# Mutating a minibinder against CheY

The target is the chemotaxis protein CheY from Azospirillaceae, and the binder is a helical miniprotein of 85 residues.

Target sequence: MPVAESVRVICVDDQESMLRLHRYAFAQLGIKMVTECTSAAAALEAVRSSDFHLMTLDWNMPGTDGLTLFKMLRGNPKTAKLPIVMVTGNAEEHSVKTAIAAGVRLFLKKPVAVKDLKIRVEAAIGKLT

Starting design: MTEERKREIIDVMWKYLTKYYKLDSSEEEKIEYIVKKLKKYAKKIGLTKEEFLEVYDEMKEKYFSLEIIKKQFEKIFEELKKRLN

The two are predicted to dock like this:
């Protein structure tokens, strides 16, 4: 069982206000090692230079969107097994089938609630201690 | 059931659920194909009905967070449930 204080998370969302909300939600779970990225390019550099236990990934981002980044990460052996929680708003529901076909298993609907985040984190990496 | 066995079963279930959305067939043909493959897998590993229900409940709780996912996957899992002893 992972110890929450040892968990390293990367959060990817072009909106800094959403990254701040995710950081607060993770802190409520005892997860304090949170790397925040505002673009797919920043996320790719971060995973290249560091190891993470989990990524939260916003779907709607300008330039390279979340599903495209997901596919890139799965195509790279270093990150192919990185657990990823796709964060989605209301408008992406009709596209959910496409994400599942690409291999996405975990979704978190905005607004992010701590209880829902905990369920998805524990599905991805096991029960927190 | 061990957590390792449960995760392995969930991985296989997800593999076929992913494949459902890649198939270019009628809905009925896709469901039949997926359920037939999952039943064959279940027989091969000796999956008990208790184990299936435990996996199904965990997937509903942890993975079926969006309504569209829930509706489609429950249809597949309910059909599989009928075909298990």
């Amino acid at each position: 069982m992972p110890v929450a204080e040892s968990v390293r998370v990367i959060c990817v969302d072009d909106q800094e206000s959403m990254l701040r909300l995710h950081r607060y939600a993770f802190a409520q779970l005892g997860i304090k090692m949170v790397t925040e990225c505002t673009s797919a390019a920043a996320a790719l550099e971060a995973v290249r230079s560091s190891d993470f236990h989990l990524m939260t990934l916003d779907w709607n981002m300008p330039g390279t969107d979340g599903l495209t980044l997901f596919k890139m990460l799965r195509g790279n052996p270093k990150t192919a097994k990185l657990p990823i929680v796709m964060v989605t708003g209301n408008a992406e529901e009709h596209s959910v089938k496409t994400a599942i076909a690409a291999g996405v298993r975990l979704f978190l609907k905005k607004p992010v609630a701590v209880k829902d985040l905990k369920i998805r984190v524990e599905a991805a990496i096991g029960k927190l201690t | 059931m061990t957590e390792e066995r449960k995760r392995e079963i969930i991985d296989v279930m997800w593999k076929y659920l992913t494949k459902y959305y890649k198939l270019d067939s009628s809905e009925e043909e896709k469901i039949e194909y997926i359920v037939k493959k999952l039943k064959k897998y279940a027989k091969k590993i000796g999956l008990t009905k208790e184990e299936f229900l435990e996996v199904y409940d965990e997937m509903k709780e942890k993975y079926f967070s969006l309504e569209i996912i829930k509706k489609q996957f429950e249809k597949i899992f309910e059909e599989l449930k009928k075909r298990l002893n």

All structures here are computed, and every stated effect on binding rests on a calculated interface score rather than an experiment.

In the starting model, binder helix 1 lies across target Lys97, Ile100 and Ala101, while its Asp11 and Trp14 meet target Arg105. The end of helix 3 reaches target Leu106, Arg120 and Ala123. The following loop and helix 4 cover a hydrophobic patch formed by target Val96, Ile100 and Phe107. Throughout, residues numbered above 85 belong to the target, and all mutations are in the binder.

## Phe73 to Leu

Changing Phe73 to Leu is predicted to weaken binding. The helix 4 phenylalanine rests against target Ile100, whereas leucine makes no lasting contact, probably because its reach is shorter. Binder Glu61 and Lys62 also lose their backbone hydrogen bonds to target Arg120. The starting design is kept.

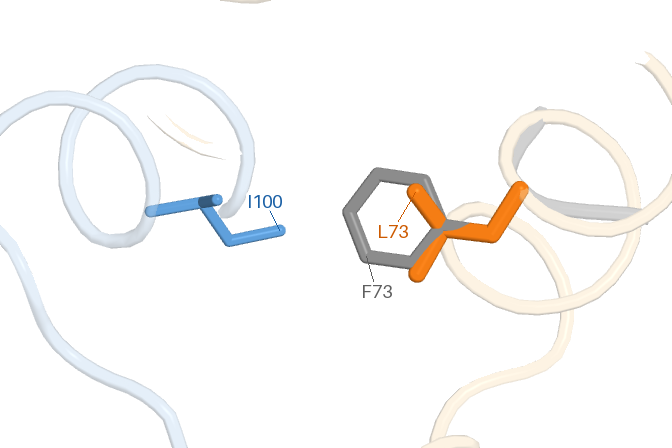
Phe73 to Leu beside target Ile100, with the old side chain gray, the new one orange and target residues blue. Throughout, dashed lines are the polar contacts of just the one model drawn; some don't hold up in repeat predictions, and the text doesn't count them.

## Leu66 to Tyr and Gln72 to His

The mutant combining Leu66 to Tyr with Gln72 to His is inferior by the score and is dropped. In the loop, tyrosine retains target Val96 and Phe107 but exchanges Thr88 for Lys109. Neither residue at position 72, in helix 4, steadily touches the target, and binder Phe73 loses Ile100. The larger ring may fit the patch poorly, although the two mutations cannot be judged separately.

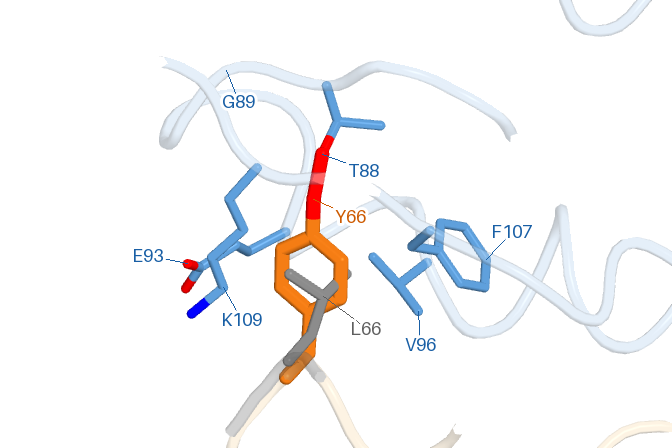
Leu66 to Tyr among target Thr88, Val96, Phe107 and Lys109.

## Tyr21 to His

Replacing Tyr21 with His leaves predicted binding about the same. Histidine preserves this helix 1 position's contacts with target Lys97 and Ile100 and adds Ala101. A smaller ring apparently serves as well as tyrosine, but with no clear advantage it is not adopted.

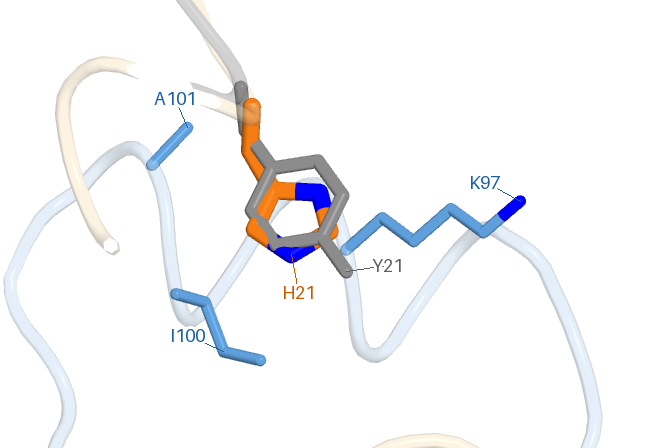
Tyr21 to His near target Lys97, Ile100 and Ala101.

## Ile68 to Val

Ile68 to Val is essentially neutral by the score. The helix 4 isoleucine only grazes target Glu93 and Val96, and valine settles against both. Closer contact brings no evident benefit, so Ile68 stays.

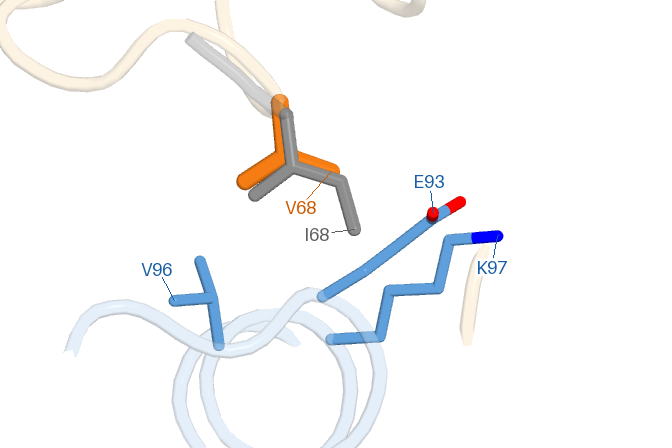
Ile68 to Val near target Glu93, Val96 and Lys97.

## Lys62 to Ile and Leu66 to Ile

Together, Lys62 to Ile and Leu66 to Ile give a predicted gain. In helix 3, Ile62 keeps the backbone hydrogen bond to target Arg120 and the contact with Ala123, and adds Ile119. Ile66 still covers target Val96 and Phe107, trading Thr88 for Lys109. Helix 1 loses Ala101, but its Glu3 and Arg7 now reach the target's C-terminal loop.

Replacing a positive charge near Arg120 with a hydrophobic group is a plausible benefit, though the credit belongs to the pair. This mutant becomes the best design so far.

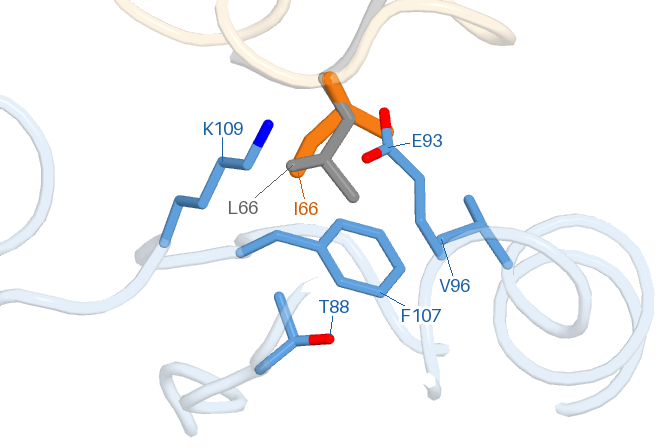
Leu66 to Ile among target Thr88, Val96, Phe107 and Lys109.

## Tyr21 to Arg and Ile62 to Arg

Pairing Tyr21 to Arg with Ile62 to Arg produces a large predicted loss. No reliable bound arrangement emerges, so new contacts cannot be read. Tyr21 lay beside target Lys97 and Ile100, and Ile62 beside Ile119 and Arg120. Either arginine could bring charge repulsion to a partly hydrophobic site. Both are discarded.

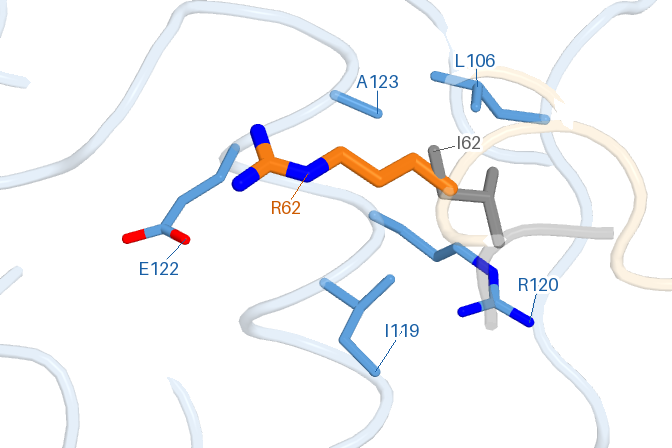
Ile62 to Arg with target Leu106, Ile119, Arg120 and Ala123.

## Tyr21 to Phe and Ile66 to Gly

The calculation strongly disfavors Tyr21 to Phe combined with Ile66 to Gly, and again the binder's placement is uncertain. Phenylalanine removes only a hydroxyl near target Lys97 and Ile100. Glycine removes the entire side chain covering Val96 and Phe107 and may loosen the loop. It is the likelier cause, but neither mutation is tested alone, and neither is kept.

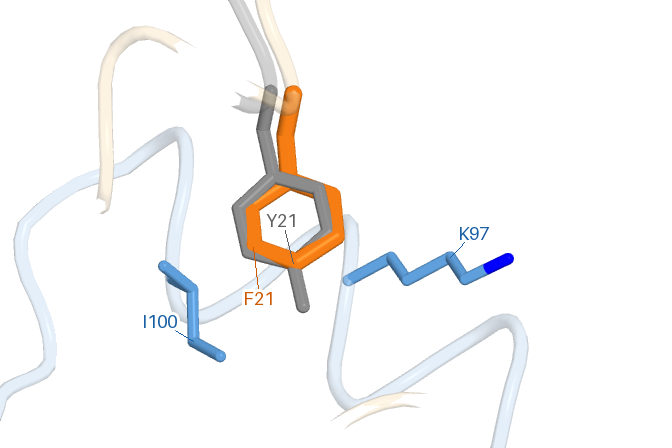
Tyr21 to Phe beside target Lys97 and Ile100.

## Tyr21 to Leu

Tyr21 to Leu is predicted to improve binding. Leucine gives up target Lys97 and retains Ile100, while binder Glu3 and Arg7 lose their recently acquired contacts with the C-terminal loop. These losses do not explain the gain, although an aliphatic side chain may fit Ile100 better than a ring does. The best design so far now carries Leu21, Ile62 and Ile66.

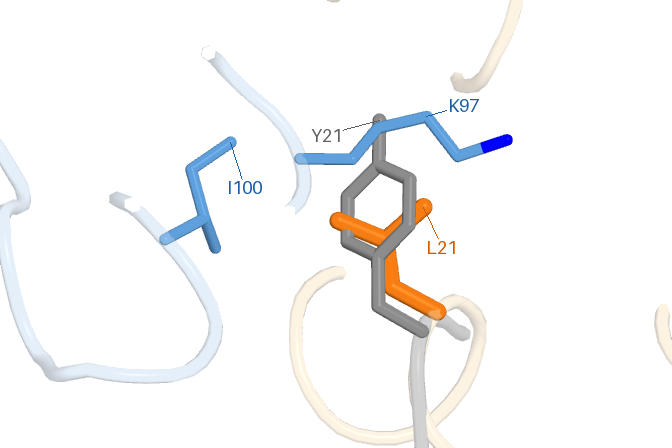
Tyr21 to Leu beside target Lys97 and Ile100.

## Glu67 to Phe

Substituting Phe for Glu67 is predicted to impair binding greatly. Glu67, at the start of helix 4, makes a backbone hydrogen bond to target Glu93, whereas phenylalanine has no stable partner. Binder Ile62 also loses Ile119, and Tyr63 loses Leu106. Since the missing bond involves backbone, the ring may act indirectly by shifting this segment. Glu67 is retained.

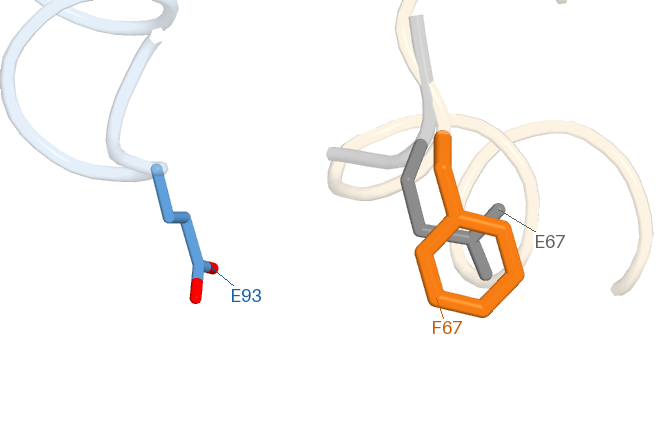
Glu67 to Phe near target Glu93.

## Arg7 to Lys and Ile62 to Val

With Arg7 to Lys and Ile62 to Val, the mutant is far inferior by the score. In the best design so far, Arg7 of helix 1 hydrogen-bonds to the backbone of target Glu122, a link that lysine fails to maintain. Valine keeps target Ile119 but loses Ala123 and the backbone bond to Arg120. Both substitutions are conservative, yet each shortens a side chain whose reach may matter. The pair is rejected.

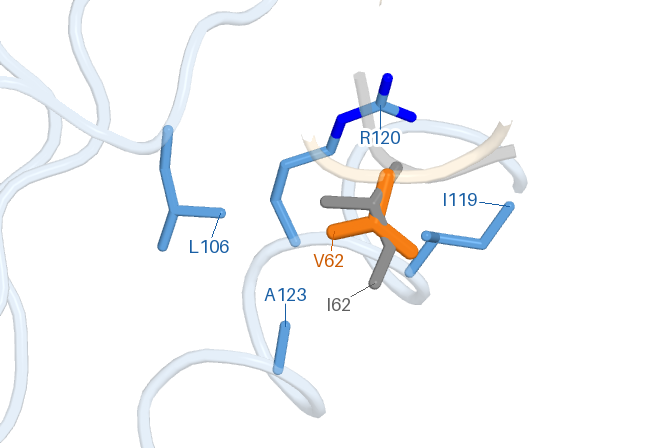
Ile62 to Val among target Leu106, Ile119, Arg120 and Ala123.

## Ile66 to His

A large predicted loss follows from Ile66 to His. Histidine preserves contacts with target Glu93, Val96 and Phe107, adds Lys109 and hydrogen-bonds to Thr88. However, binder Glu61 and Ser65 lose their hydrogen bonds to Arg120, and Tyr63 loses its bond to Arg105. A polar ring on this hydrophobic patch seems to gain local contacts at its neighbors' expense, so Ile66 remains.

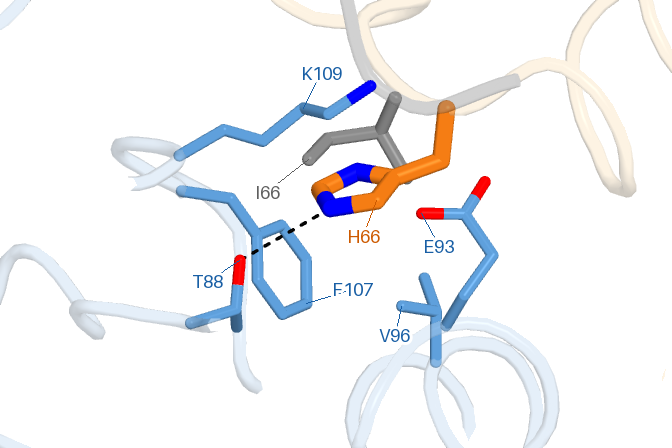
Ile66 to His among target Thr88, Glu93, Val96, Phe107 and Lys109.

## Ile62 to Met

Ile62 to Met is disfavored by the calculation and is not kept. Methionine holds target Ala123 and the backbone bond to Arg120 but misses Ile119. The adjacent binder Tyr63 stops packing against Arg105 and Leu106, and a new salt bridge from binder Glu3 to Lys127 does not make up the difference. Hydrophobicity alone appears insufficient here, and isoleucine's branched shape may matter.

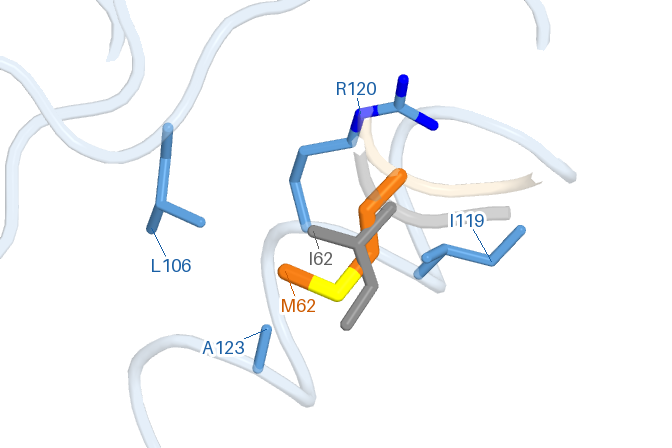
Ile62 to Met among target Leu106, Ile119, Arg120 and Ala123.

## Ser65 to Thr

Mutating Ser65 to Thr is predicted to weaken binding sharply. Both residues hydrogen-bond from the loop to target Arg120. Threonine also touches Phe107 and Lys109, while binder Ile69 loses Phe107. The added methyl group may crowd the loop, though the contacts hardly account for so large an effect. Serine stays.

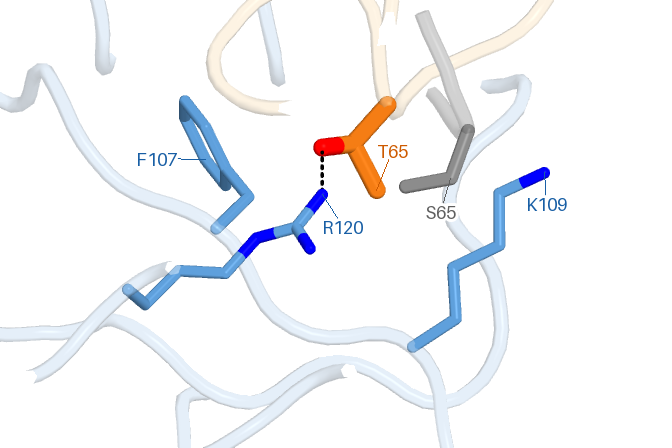
Ser65 to Thr near target Phe107, Lys109 and Arg120.

## Ile62 to Val and Ile68 to Lys

Combining Ile62 to Val with Ile68 to Lys gives a large predicted loss. Valine again retains only target Ile119. In the best design so far, Ile68 lies against target Glu93, His94 and Lys97 and makes a backbone hydrogen bond to Glu93. Lysine forms a salt bridge with Glu93 but gives up that bond and the other two residues. Both mutants containing Val62 fare badly, which casts suspicion on it without isolating it. Neither mutation is carried forward.

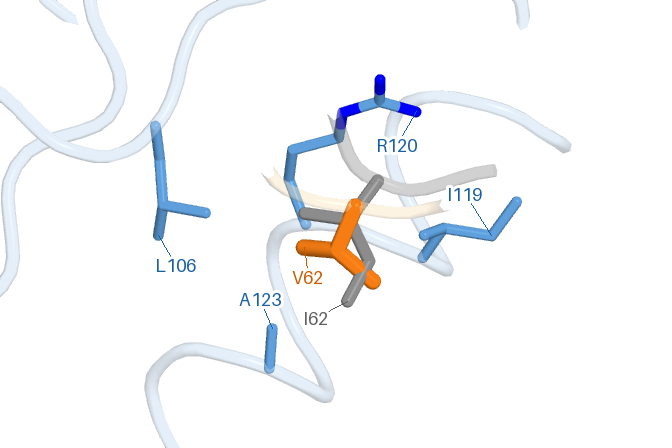
Ile62 to Val with target Leu106, Ile119, Arg120 and Ala123.

## Arg7 to Leu and Thr18 to Met

The helix 1 mutations Arg7 to Leu and Thr18 to Met are together strongly disfavored by the calculation. Leucine's side chain cannot hydrogen-bond to the backbone of target Glu122, and methionine only brushes Ile100, against which threonine sat. The salt bridge between binder Asp11 and target Arg105 also disappears. The helix seems less well anchored, through either mutation or both, and the mutant is set aside.

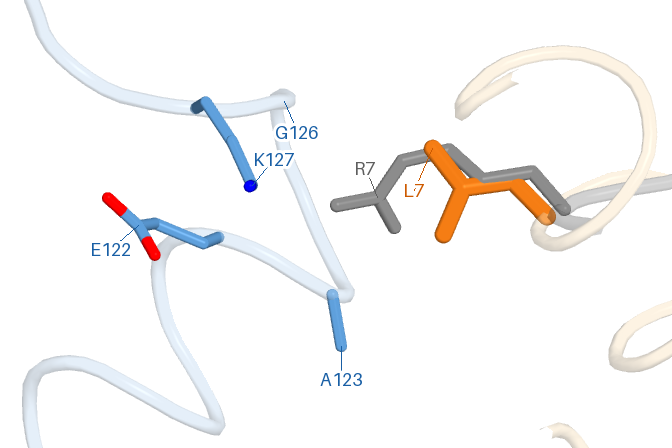
Arg7 to Leu near target Glu122, Ala123, Gly126 and Lys127.

## Ile62 to Gln

Ile62 to Gln is predicted to impair binding severely. Glutamine loses target Ile119 and the backbone bond to Arg120, making only glancing contact with Leu106, Arg120 and Ala123. Binder Asp11 and Tyr63 lose their polar links to Arg105 as well. A flexible amide probably cannot replace isoleucine's hydrophobic packing, and Ile62 is kept.

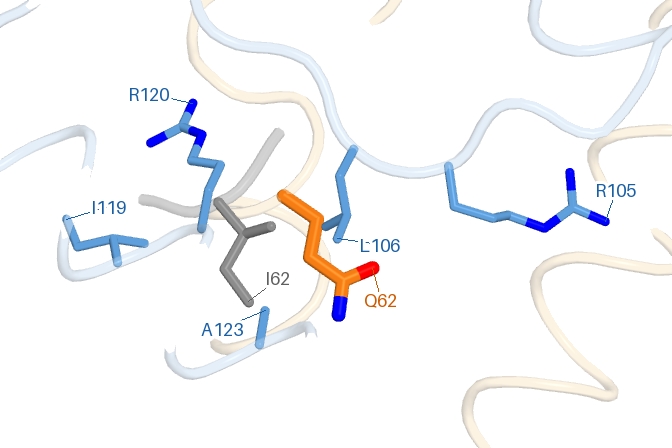
Ile62 to Gln among target Arg105, Leu106, Ile119, Arg120 and Ala123.

## Tyr63 to Arg

The Tyr63 to Arg mutant is far inferior by the score, with no dependable model of the complex. The helix 3 tyrosine rests against target Arg105 and Leu106 and hydrogen-bonds to Arg105. Arginine would remove the aromatic ring and place like charges together, which plausibly explains the loss. Tyr63 is retained.

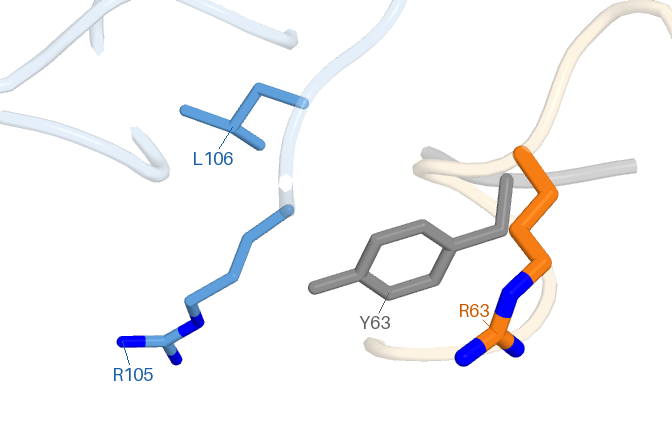
Tyr63 to Arg beside target Arg105 and Leu106.

## The final design and what the target wants

The best design overall carries Tyr21 to Leu, Lys62 to Ile and Leu66 to Ile. It is far superior to the starting design by the score, and its interface is modelled with confidence.

Final design: MTEERKREIIDVMWKYLTKYLKLDSSEEEKIEYIVKKLKKYAKKIGLTKEEFLEVYDEMKEIYFSIEIIKKQFEKIFEELKKRLN

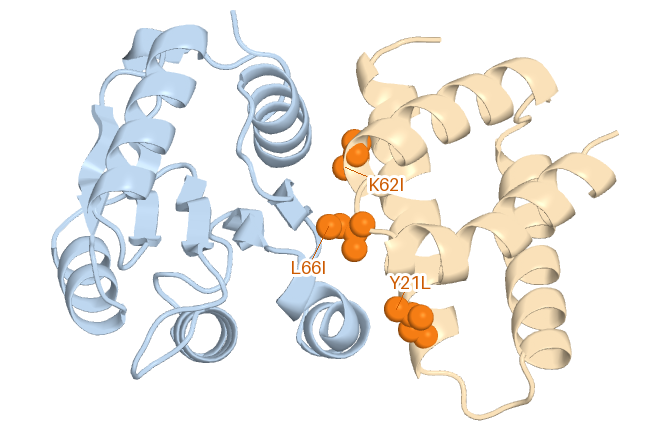
The final complex, with the target pale blue, the binder pale orange and the side chains that differ from the start as orange spheres.

The predictions favor branched hydrophobic side chains on two target patches. Binder Ile62 covers Ile119 and Ala123, a job that methionine and glutamine do less well. Ile66 and Ile69 cover Val96 and Phe107, while Trp14, Thr18, Leu21 and Ile69 gather around Ile100. Leucine is preferred to tyrosine at position 21, and phenylalanine to leucine at position 73 in the starting design.

Polar links frame these patches. Target Arg105 takes an acidic partner in Asp11 and an aromatic hydrogen-bonding partner in Tyr63. Target Arg120 bonds with the small Ser65 and through backbone bonds at positions 61 and 62. Arg7 reaches the backbone of target Glu122, and Glu67 and Ile68 make backbone bonds to Glu93.

The calculations argue against rings at positions 66 and 67, extra bulk at 65, and positive charge at 62 or 63, beside the target's arginines. Mutants that shorten Arg7 or Ile62 or strip the side chain from 66 also fare poorly, though each carries a second mutation. A new hydrogen bond or salt bridge is no assurance of a predicted gain when existing packing and polar links are lost with it.